Scientist: The target is a bacterial PH domain-containing protein: MALRDKMRESAQPFLSPGETITQVIGAQTASQYVAAFAGVFVFLGLNRYRILAVTSHRILVLDAGPASMKKARSVVTELPRATRLGPGTGVWHVLPVANEKLRIHRRFFKDIEAADAVLAGR

The starting nanobody, numbered sequentially along its chain, is: QVQLQESGGGLVQAGGSLRLSCAVSGITISDADLYWYRQAPGKQRELVAIIVLKDFRAYADSAKGRFTISRDNTKNTVYLQMDNLKPEDTAVYYCNAEDGNDKYWGQGTQVTVSS

The predicted pose of the binder on its target:
Amino acid sequence: MALRDKMRESAQPFLSPGETITQVIGAQTASQYVAAFAGVFVFLGLNRYRILAVTSHRILVLDAGPASMKKARSVVTELPRATRLGPGTGVWHVLPVANEKLRIHRRFFKDIEAADAVLAGR
Amino acid sequence: QVQLQESGGGLVQAGGSLRLSCAVSGITISDADLYWYRQAPGKQRELVAIIVLKDFRAYADSAKGRFTISRDNTKNTVYLQMDNLKPEDTAVYYCNAEDGNDKYWGQGTQVTVSS
């Protein structure tokens, strides 16, 4: 099962009846430099992976734990669907959410673009 | 405009200390990720010290136990305290701030450690 499929499947219990996911976007809260500079154990102590589940109604921000973005564990917050997520440039894109920075790898920039395209013309 | 201005470099004998300052204007450093880099002649720029969200500090192996990164949010200034300096610490030291997706660099300050 591909990564996005695992993320999407794990997010289903947090949805309302009839609500569907159009994109999943993985993020991490720790700086990308921490693992390389200070080591993997330090990174695991600081990091939380997040899953952004974009639906027709809203964008759920879900916690996925310190080590993997594969499985949503709980709801952190939600954002209005009209929230613009990008554009992403370079390798890492920072999206401020509440009191934290969500760092999104370019592997998800197409998902961000697809989510934002629905907002075009507004 | 955002400006980062390093100061506090100079010539010091081995075993000595210097405190580098990086005065920041145009952004507030309290929410930024903050870094010190250095570049010795003929070498690649290397990361020396970091402060990231949640006030986490870490150092390169060559700096551990001798260097301390800090910040003063009221003065909007980043510091690098460098103790027990060695000739191999000779380099231009650069302050770097990342504020969201924006990255800012200072012009650098020369540190020269003589034996």

Colleague: All structures and effects on binding here are computational estimates, untested by experiment.

Scientist: What does Y59L/G100S do to the nanobody?

Colleague: It is predicted to weaken binding greatly. Binder Y59 in CDR2 only grazes target F37, and G100 in CDR3 only grazes target V94. The mutant cannot be placed reliably, and neither mutation can be singled out. The starting design remains the current lead.

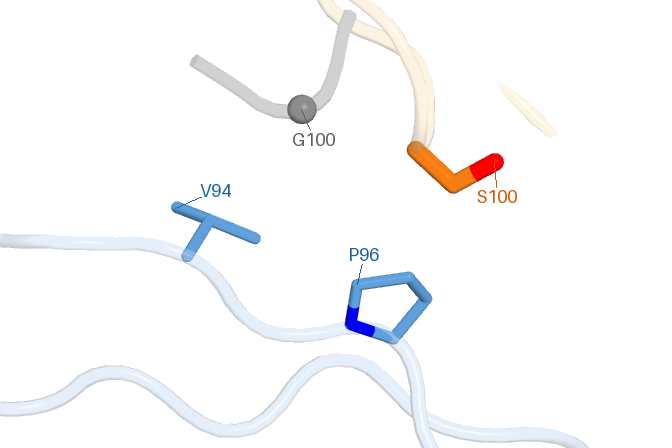
G100S near target V94 and P96, with the old side chain gray, the new one orange and target residues blue. Dashes in these pictures mark polar contacts in a single prediction; the description keeps to bonds found in a majority of the models.

Scientist: And Y35W, in CDR1?

Colleague: That gives a large predicted loss. Binder Y35 rests against target Y33, whereas the tryptophan variant has no dependable pose. Its larger ring system may not fit the space.

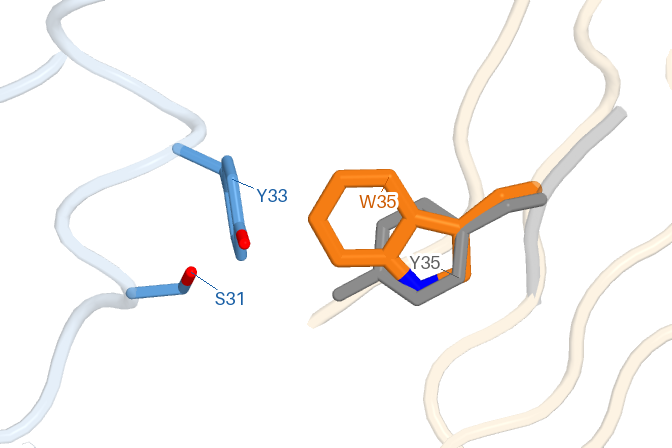
Y35W with target S31 and Y33.

Scientist: How does A32K/Y59I fare?

Colleague: It is predicted to be strongly beneficial and becomes the current lead. Binder position 32 in CDR1 skims target K101 before and after, and position 59 likewise skims target F37. These contacts don't explain the gain, and the credit belongs to the pair.

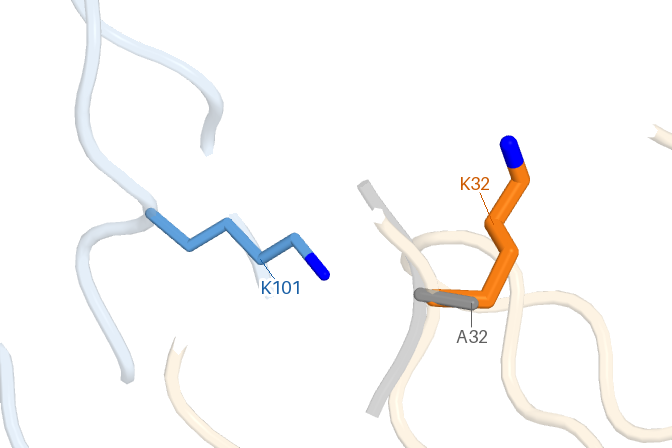
A32K beside target K101.

Scientist: With those two carried forward, what about F56D?

Colleague: It is computed to be highly unfavorable. Binder F56 in CDR2 lies against target V34, A38, V42 and L46, a nonpolar helical patch. With aspartate, no reliable complex emerges. A short, charged side chain probably covers that surface poorly and is costly to strip of water.

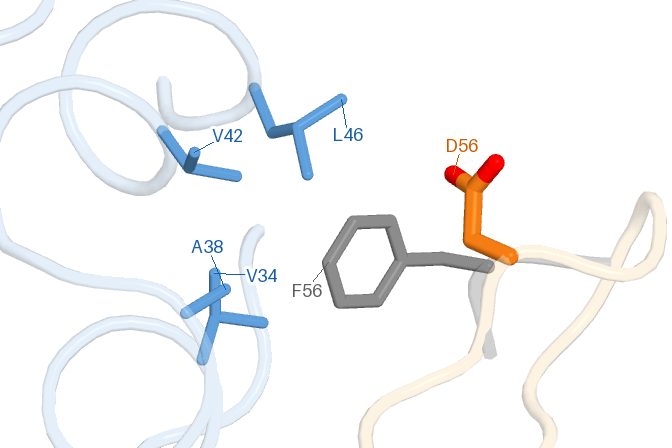
F56D, laid onto the earlier design's pose, with target V34, A38, V42 and L46.

Scientist: What happens with G100D?

Colleague: It is predicted to be neutral. Where binder G100 only brushes target V94, aspartate sits against it and forms a salt bridge with target K101. The cost of desolvating the charges may cancel the benefit. The current lead keeps its glycine.

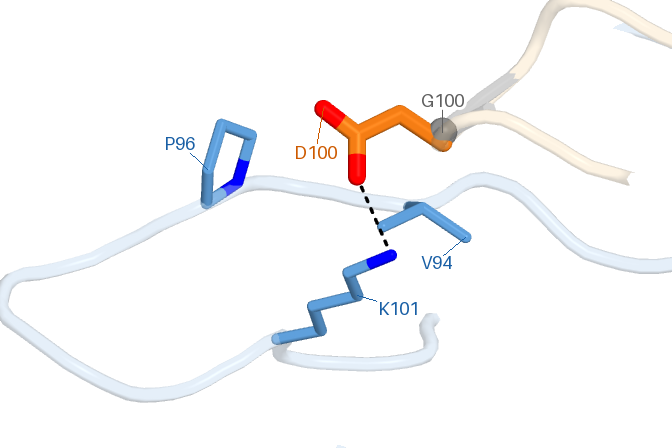
G100D with target V94, P96 and K101.

Scientist: The next step is L53I/K54R, both in CDR2.

Colleague: That pair is predicted to impair binding substantially. Binder I53 meets target A30 and L46 just as leucine does. Binder K54 has no stable partner, and arginine adds only a glancing contact with target N99. So little changes that the contacts leave the loss unexplained.

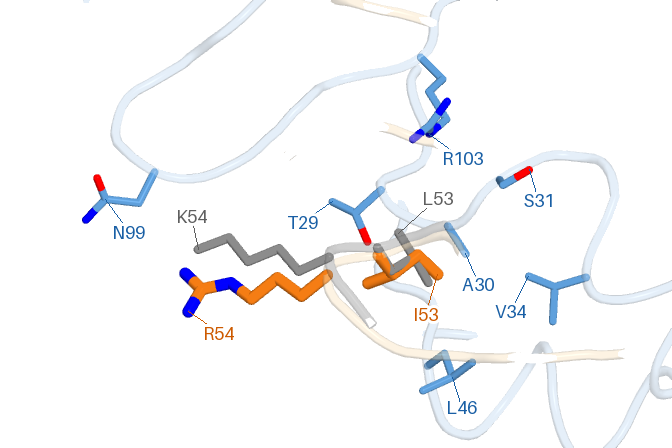
L53I/K54R with target residues including A30, L46 and N99.

Scientist: What does A58I do?

Colleague: The predicted loss is large. Binder A58 in CDR2 sits against the ring of target F37, and the isoleucine variant has no trustworthy placement. Both side chains are nonpolar, so I suspect the extra bulk.

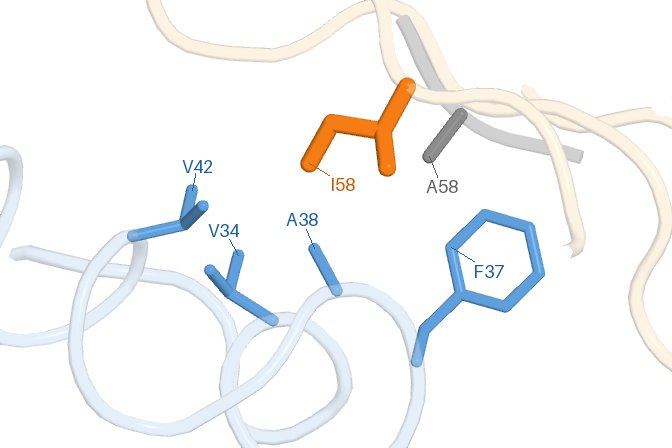
A58I with target V34, F37, A38 and V42.

Scientist: And F56Y/N101D together?

Colleague: They are predicted to be severely deleterious. In the current lead, binder F56 covers the nonpolar patch. Binder N101 in CDR3 hydrogen-bonds to target H93 and the backbone of V94, while also leaning on V94. The mutant's pose is uncertain. Tyrosine brings a hydroxyl to a greasy surface and aspartate lacks the amide's hydrogen-bond donor, so either could be responsible.

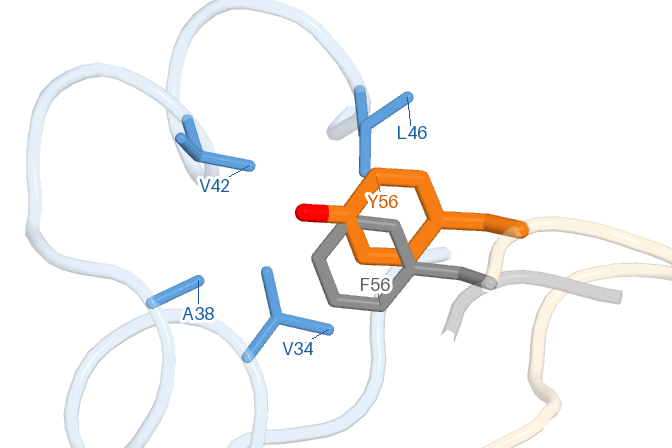
F56Y with target V34, A38, V42 and L46.

Scientist: How about A58K?

Colleague: It is predicted to weaken binding sharply. Lysine keeps alanine's contact with target F37 and reaches target A38, and binder E98 gains a salt bridge with target R103. However, binder L47 loses target Y33, binder V52 loses target S31, and binder F56 loses target V34. The longer side chain seems to displace its neighbors from the target.

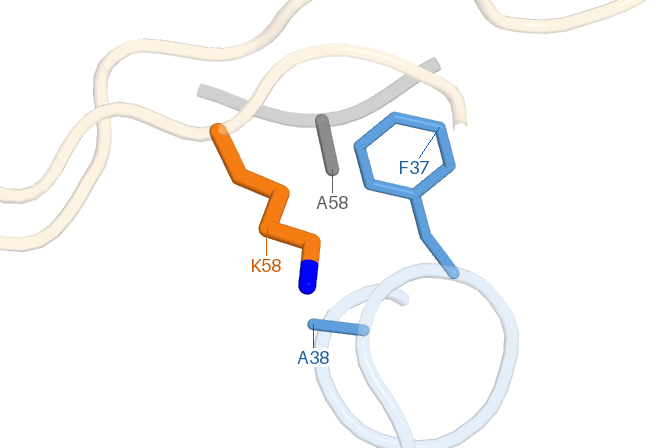
A58K with target F37 and A38.

Scientist: What comes of I50Y/I59F?

Colleague: A large predicted loss. In CDR2, binder I50 presses against target F37, while I59 is at that residue's fringe. With both made aromatic, the binding arrangement is unresolved. Crowding around F37 is plausible, though the two effects cannot be separated.

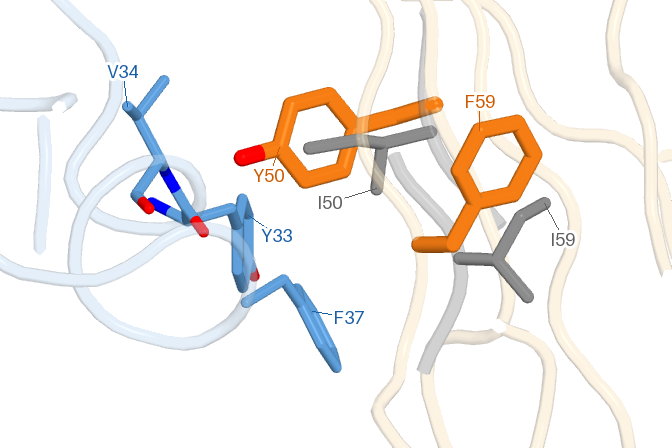
I50Y/I59F with target Y33, V34 and F37.

Scientist: And A58F?

Colleague: It is computed to be very unfavorable. Phenylalanine touches target A38 as well as alanine's partner, F37, but binder F56 loses its own contact with A38. Together with isoleucine and lysine, this suggests that position 58 has little spare room, whatever the chemistry.

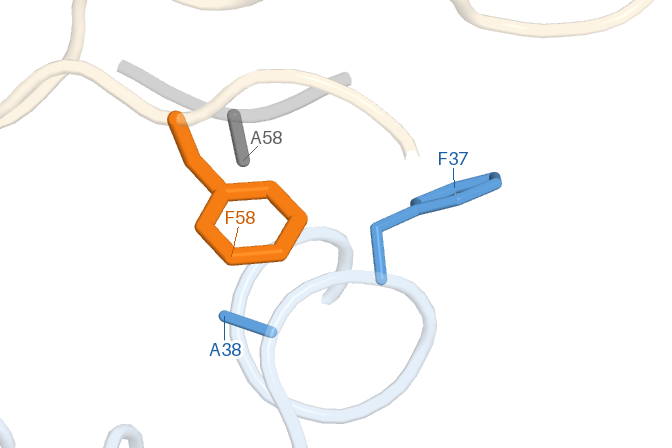
A58F with target F37 and A38.

Scientist: What if it is combined, as Y35I/A58F?

Colleague: The combination is predicted to impair binding heavily. It replaces the binder's tyrosine against target Y33 and its alanine against target F37, and yields no credible pose. A58F alone already carries a large predicted loss, so this says little about isoleucine at 35.

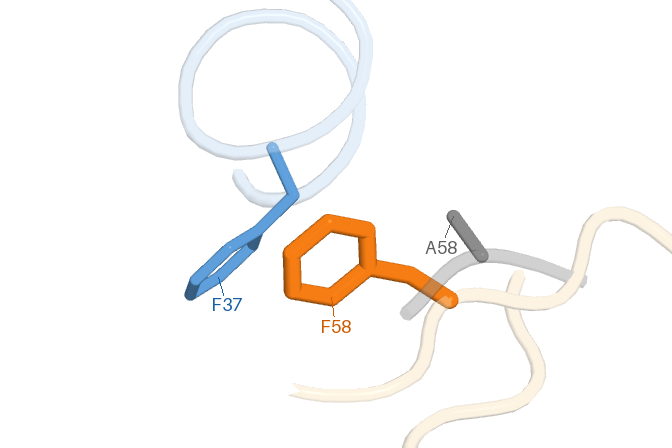
A58F beside target F37.

Scientist: What about Y35R by itself?

Colleague: That is predicted to be strongly deleterious. Binder Y35 meets target Y33, but with arginine the nanobody's position is unclear. Arginine can stack on aromatic rings, yet neither it nor tryptophan stands in for tyrosine here, which suggests that the particular size and shape matter.

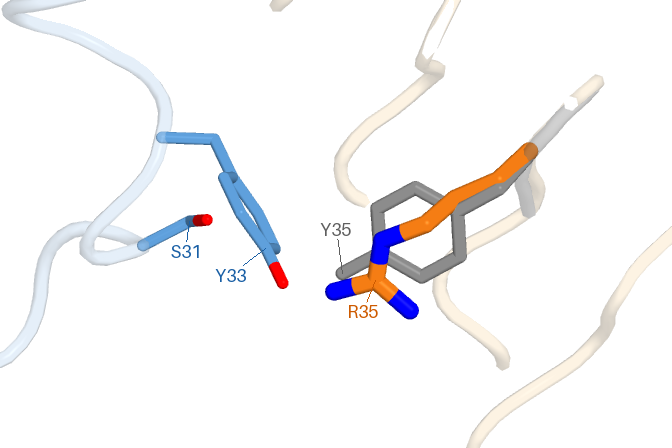
Y35R, laid onto the earlier design's pose, with target S31 and Y33.

Scientist: What does D33W do in CDR1?

Colleague: It brings a steep predicted loss. Binder D33 forms salt bridges with target K101 and R103, and the mutant has no well-defined pose. Tryptophan removes the negative charge and adds considerable bulk, and either could disrupt this basic site.

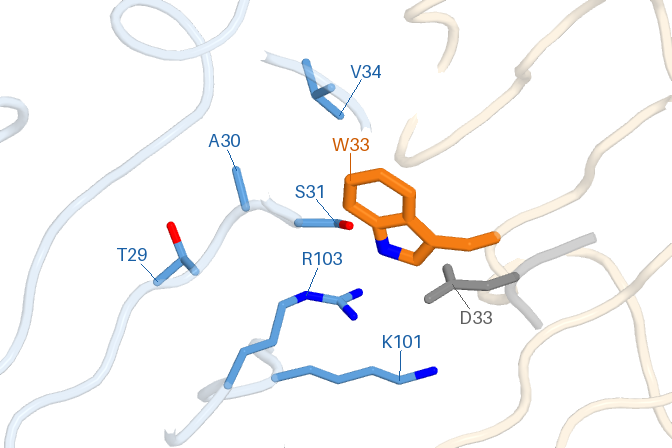
D33W with target residues including K101 and R103.

Scientist: How does L53V compare with the current lead?

Colleague: It is predicted to weaken binding considerably. Binder L53 nestles against target A30 and L46, while valine loses both and merely brushes target T29. Being shorter and branched nearer the backbone, it probably cannot reach the same surface.

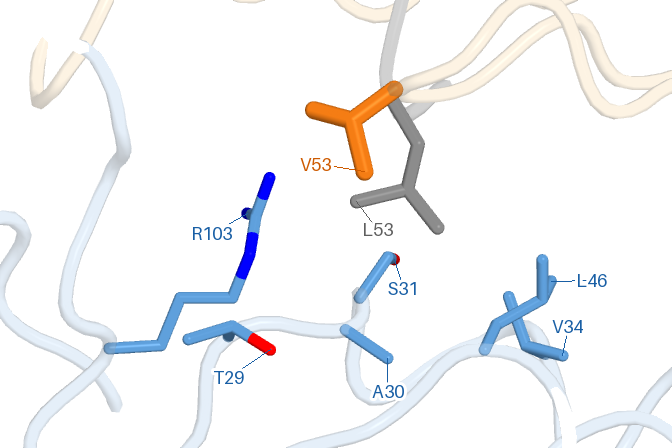
L53V with target residues including T29, A30 and L46.

Scientist: And K54Q?

Colleague: It is computed to be markedly unfavorable. Neither lysine nor glutamine at binder position 54 holds a lasting contact with the target, so the contacts offer no explanation.

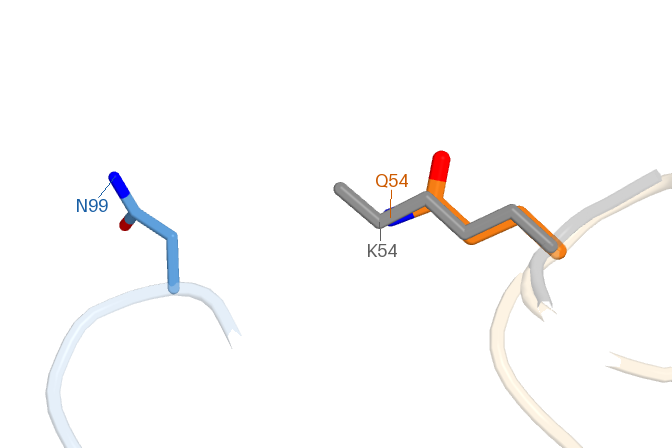
K54Q with target N99.

Scientist: What happens with L53N?

Colleague: It is predicted to improve binding greatly and becomes the current lead. Asparagine keeps leucine's contacts with target A30 and L46 and adds hydrogen bonds to the backbone of target T29 and S31. Elsewhere, binder framework residue K64 gains a hydrogen bond to the backbone of target F37. Asparagine resembles leucine in shape, so it probably fills the same space while its amide pairs with the target's loop.

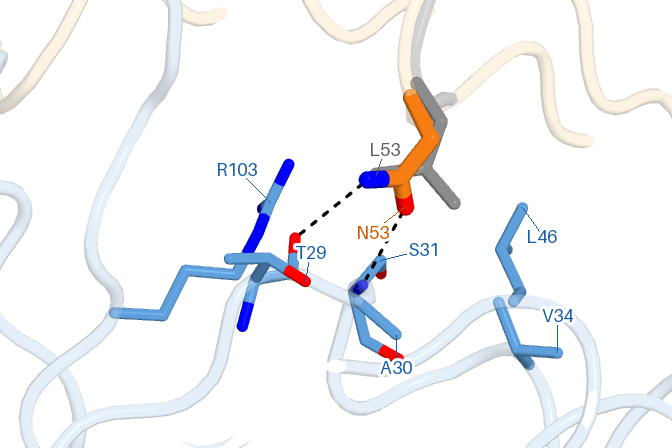
L53N with target residues including T29, A30, S31 and L46.

Scientist: On that background, what does N101T do?

Colleague: It is predicted to be highly deleterious. Binder N101 hydrogen-bonds to target H93 and the V94 backbone and rests on V94. Threonine retains only a packing contact with H93. Its shorter side chain probably cannot place a polar group where the amide sits.

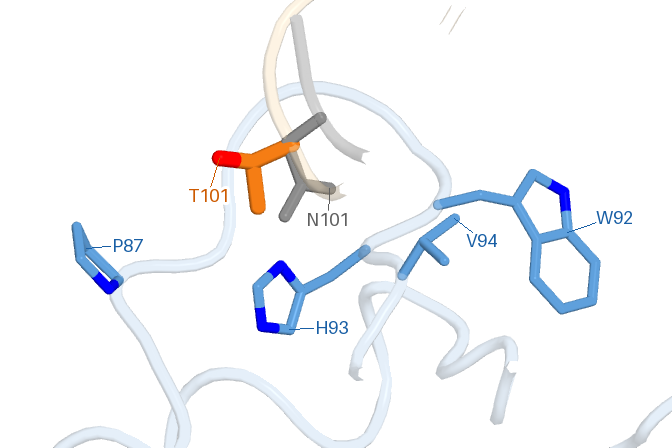
N101T with target P87, W92, H93 and V94.

Scientist: Which design is best overall?

Colleague: The one carrying A32K/L53N/Y59I, with a large predicted gain over the start and a confidently modeled interface. Its sequence is: QVQLQESGGGLVQAGGSLRLSCAVSGITISDKDLYWYRQAPGKQRELVAIIVNKDFRAIADSAKGRFTISRDNTKNTVYLQMDNLKPEDTAVYYCNAEDGNDKYWGQGTQVTVSS

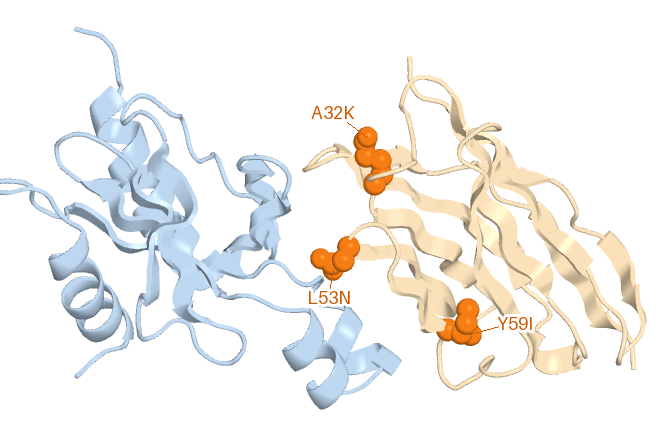
The final complex, with the target pale blue, the binder pale orange and side chains that differ from the start as orange spheres.

Scientist: So what does this target want from a binder?

Colleague: The predictions favor a close nonpolar fit against its helical surface. Binder F56 covers target V34, A38, V42 and L46. Binder L47, I50, A58 and A60 surround target F37, with position 58 best left small. Tyrosine at binder position 35 meets target Y33, and binder V52 meets target S31.

They also favor well-placed polar groups. Binder D33 supplies a negative charge for target K101 and R103, while binder D31 makes a backbone hydrogen bond to target K101. Asparagine at 53 pairs with the backbone of target T29 and S31, asparagine at 101 engages target H93 and V94, and binder K64 reaches the backbone of target F37. Binder K32 and I59 as a pair, and K54, are worth keeping, though their contacts don't show why.

The predictions argue against bulk at binder position 58, aspartate at 56, tryptophan at 33, tryptophan or arginine at 35, valine at 53, glutamine at 54 and threonine at 101. A new salt bridge alone does not ensure a predicted gain. Added contacts look most promising when the existing ones stay intact.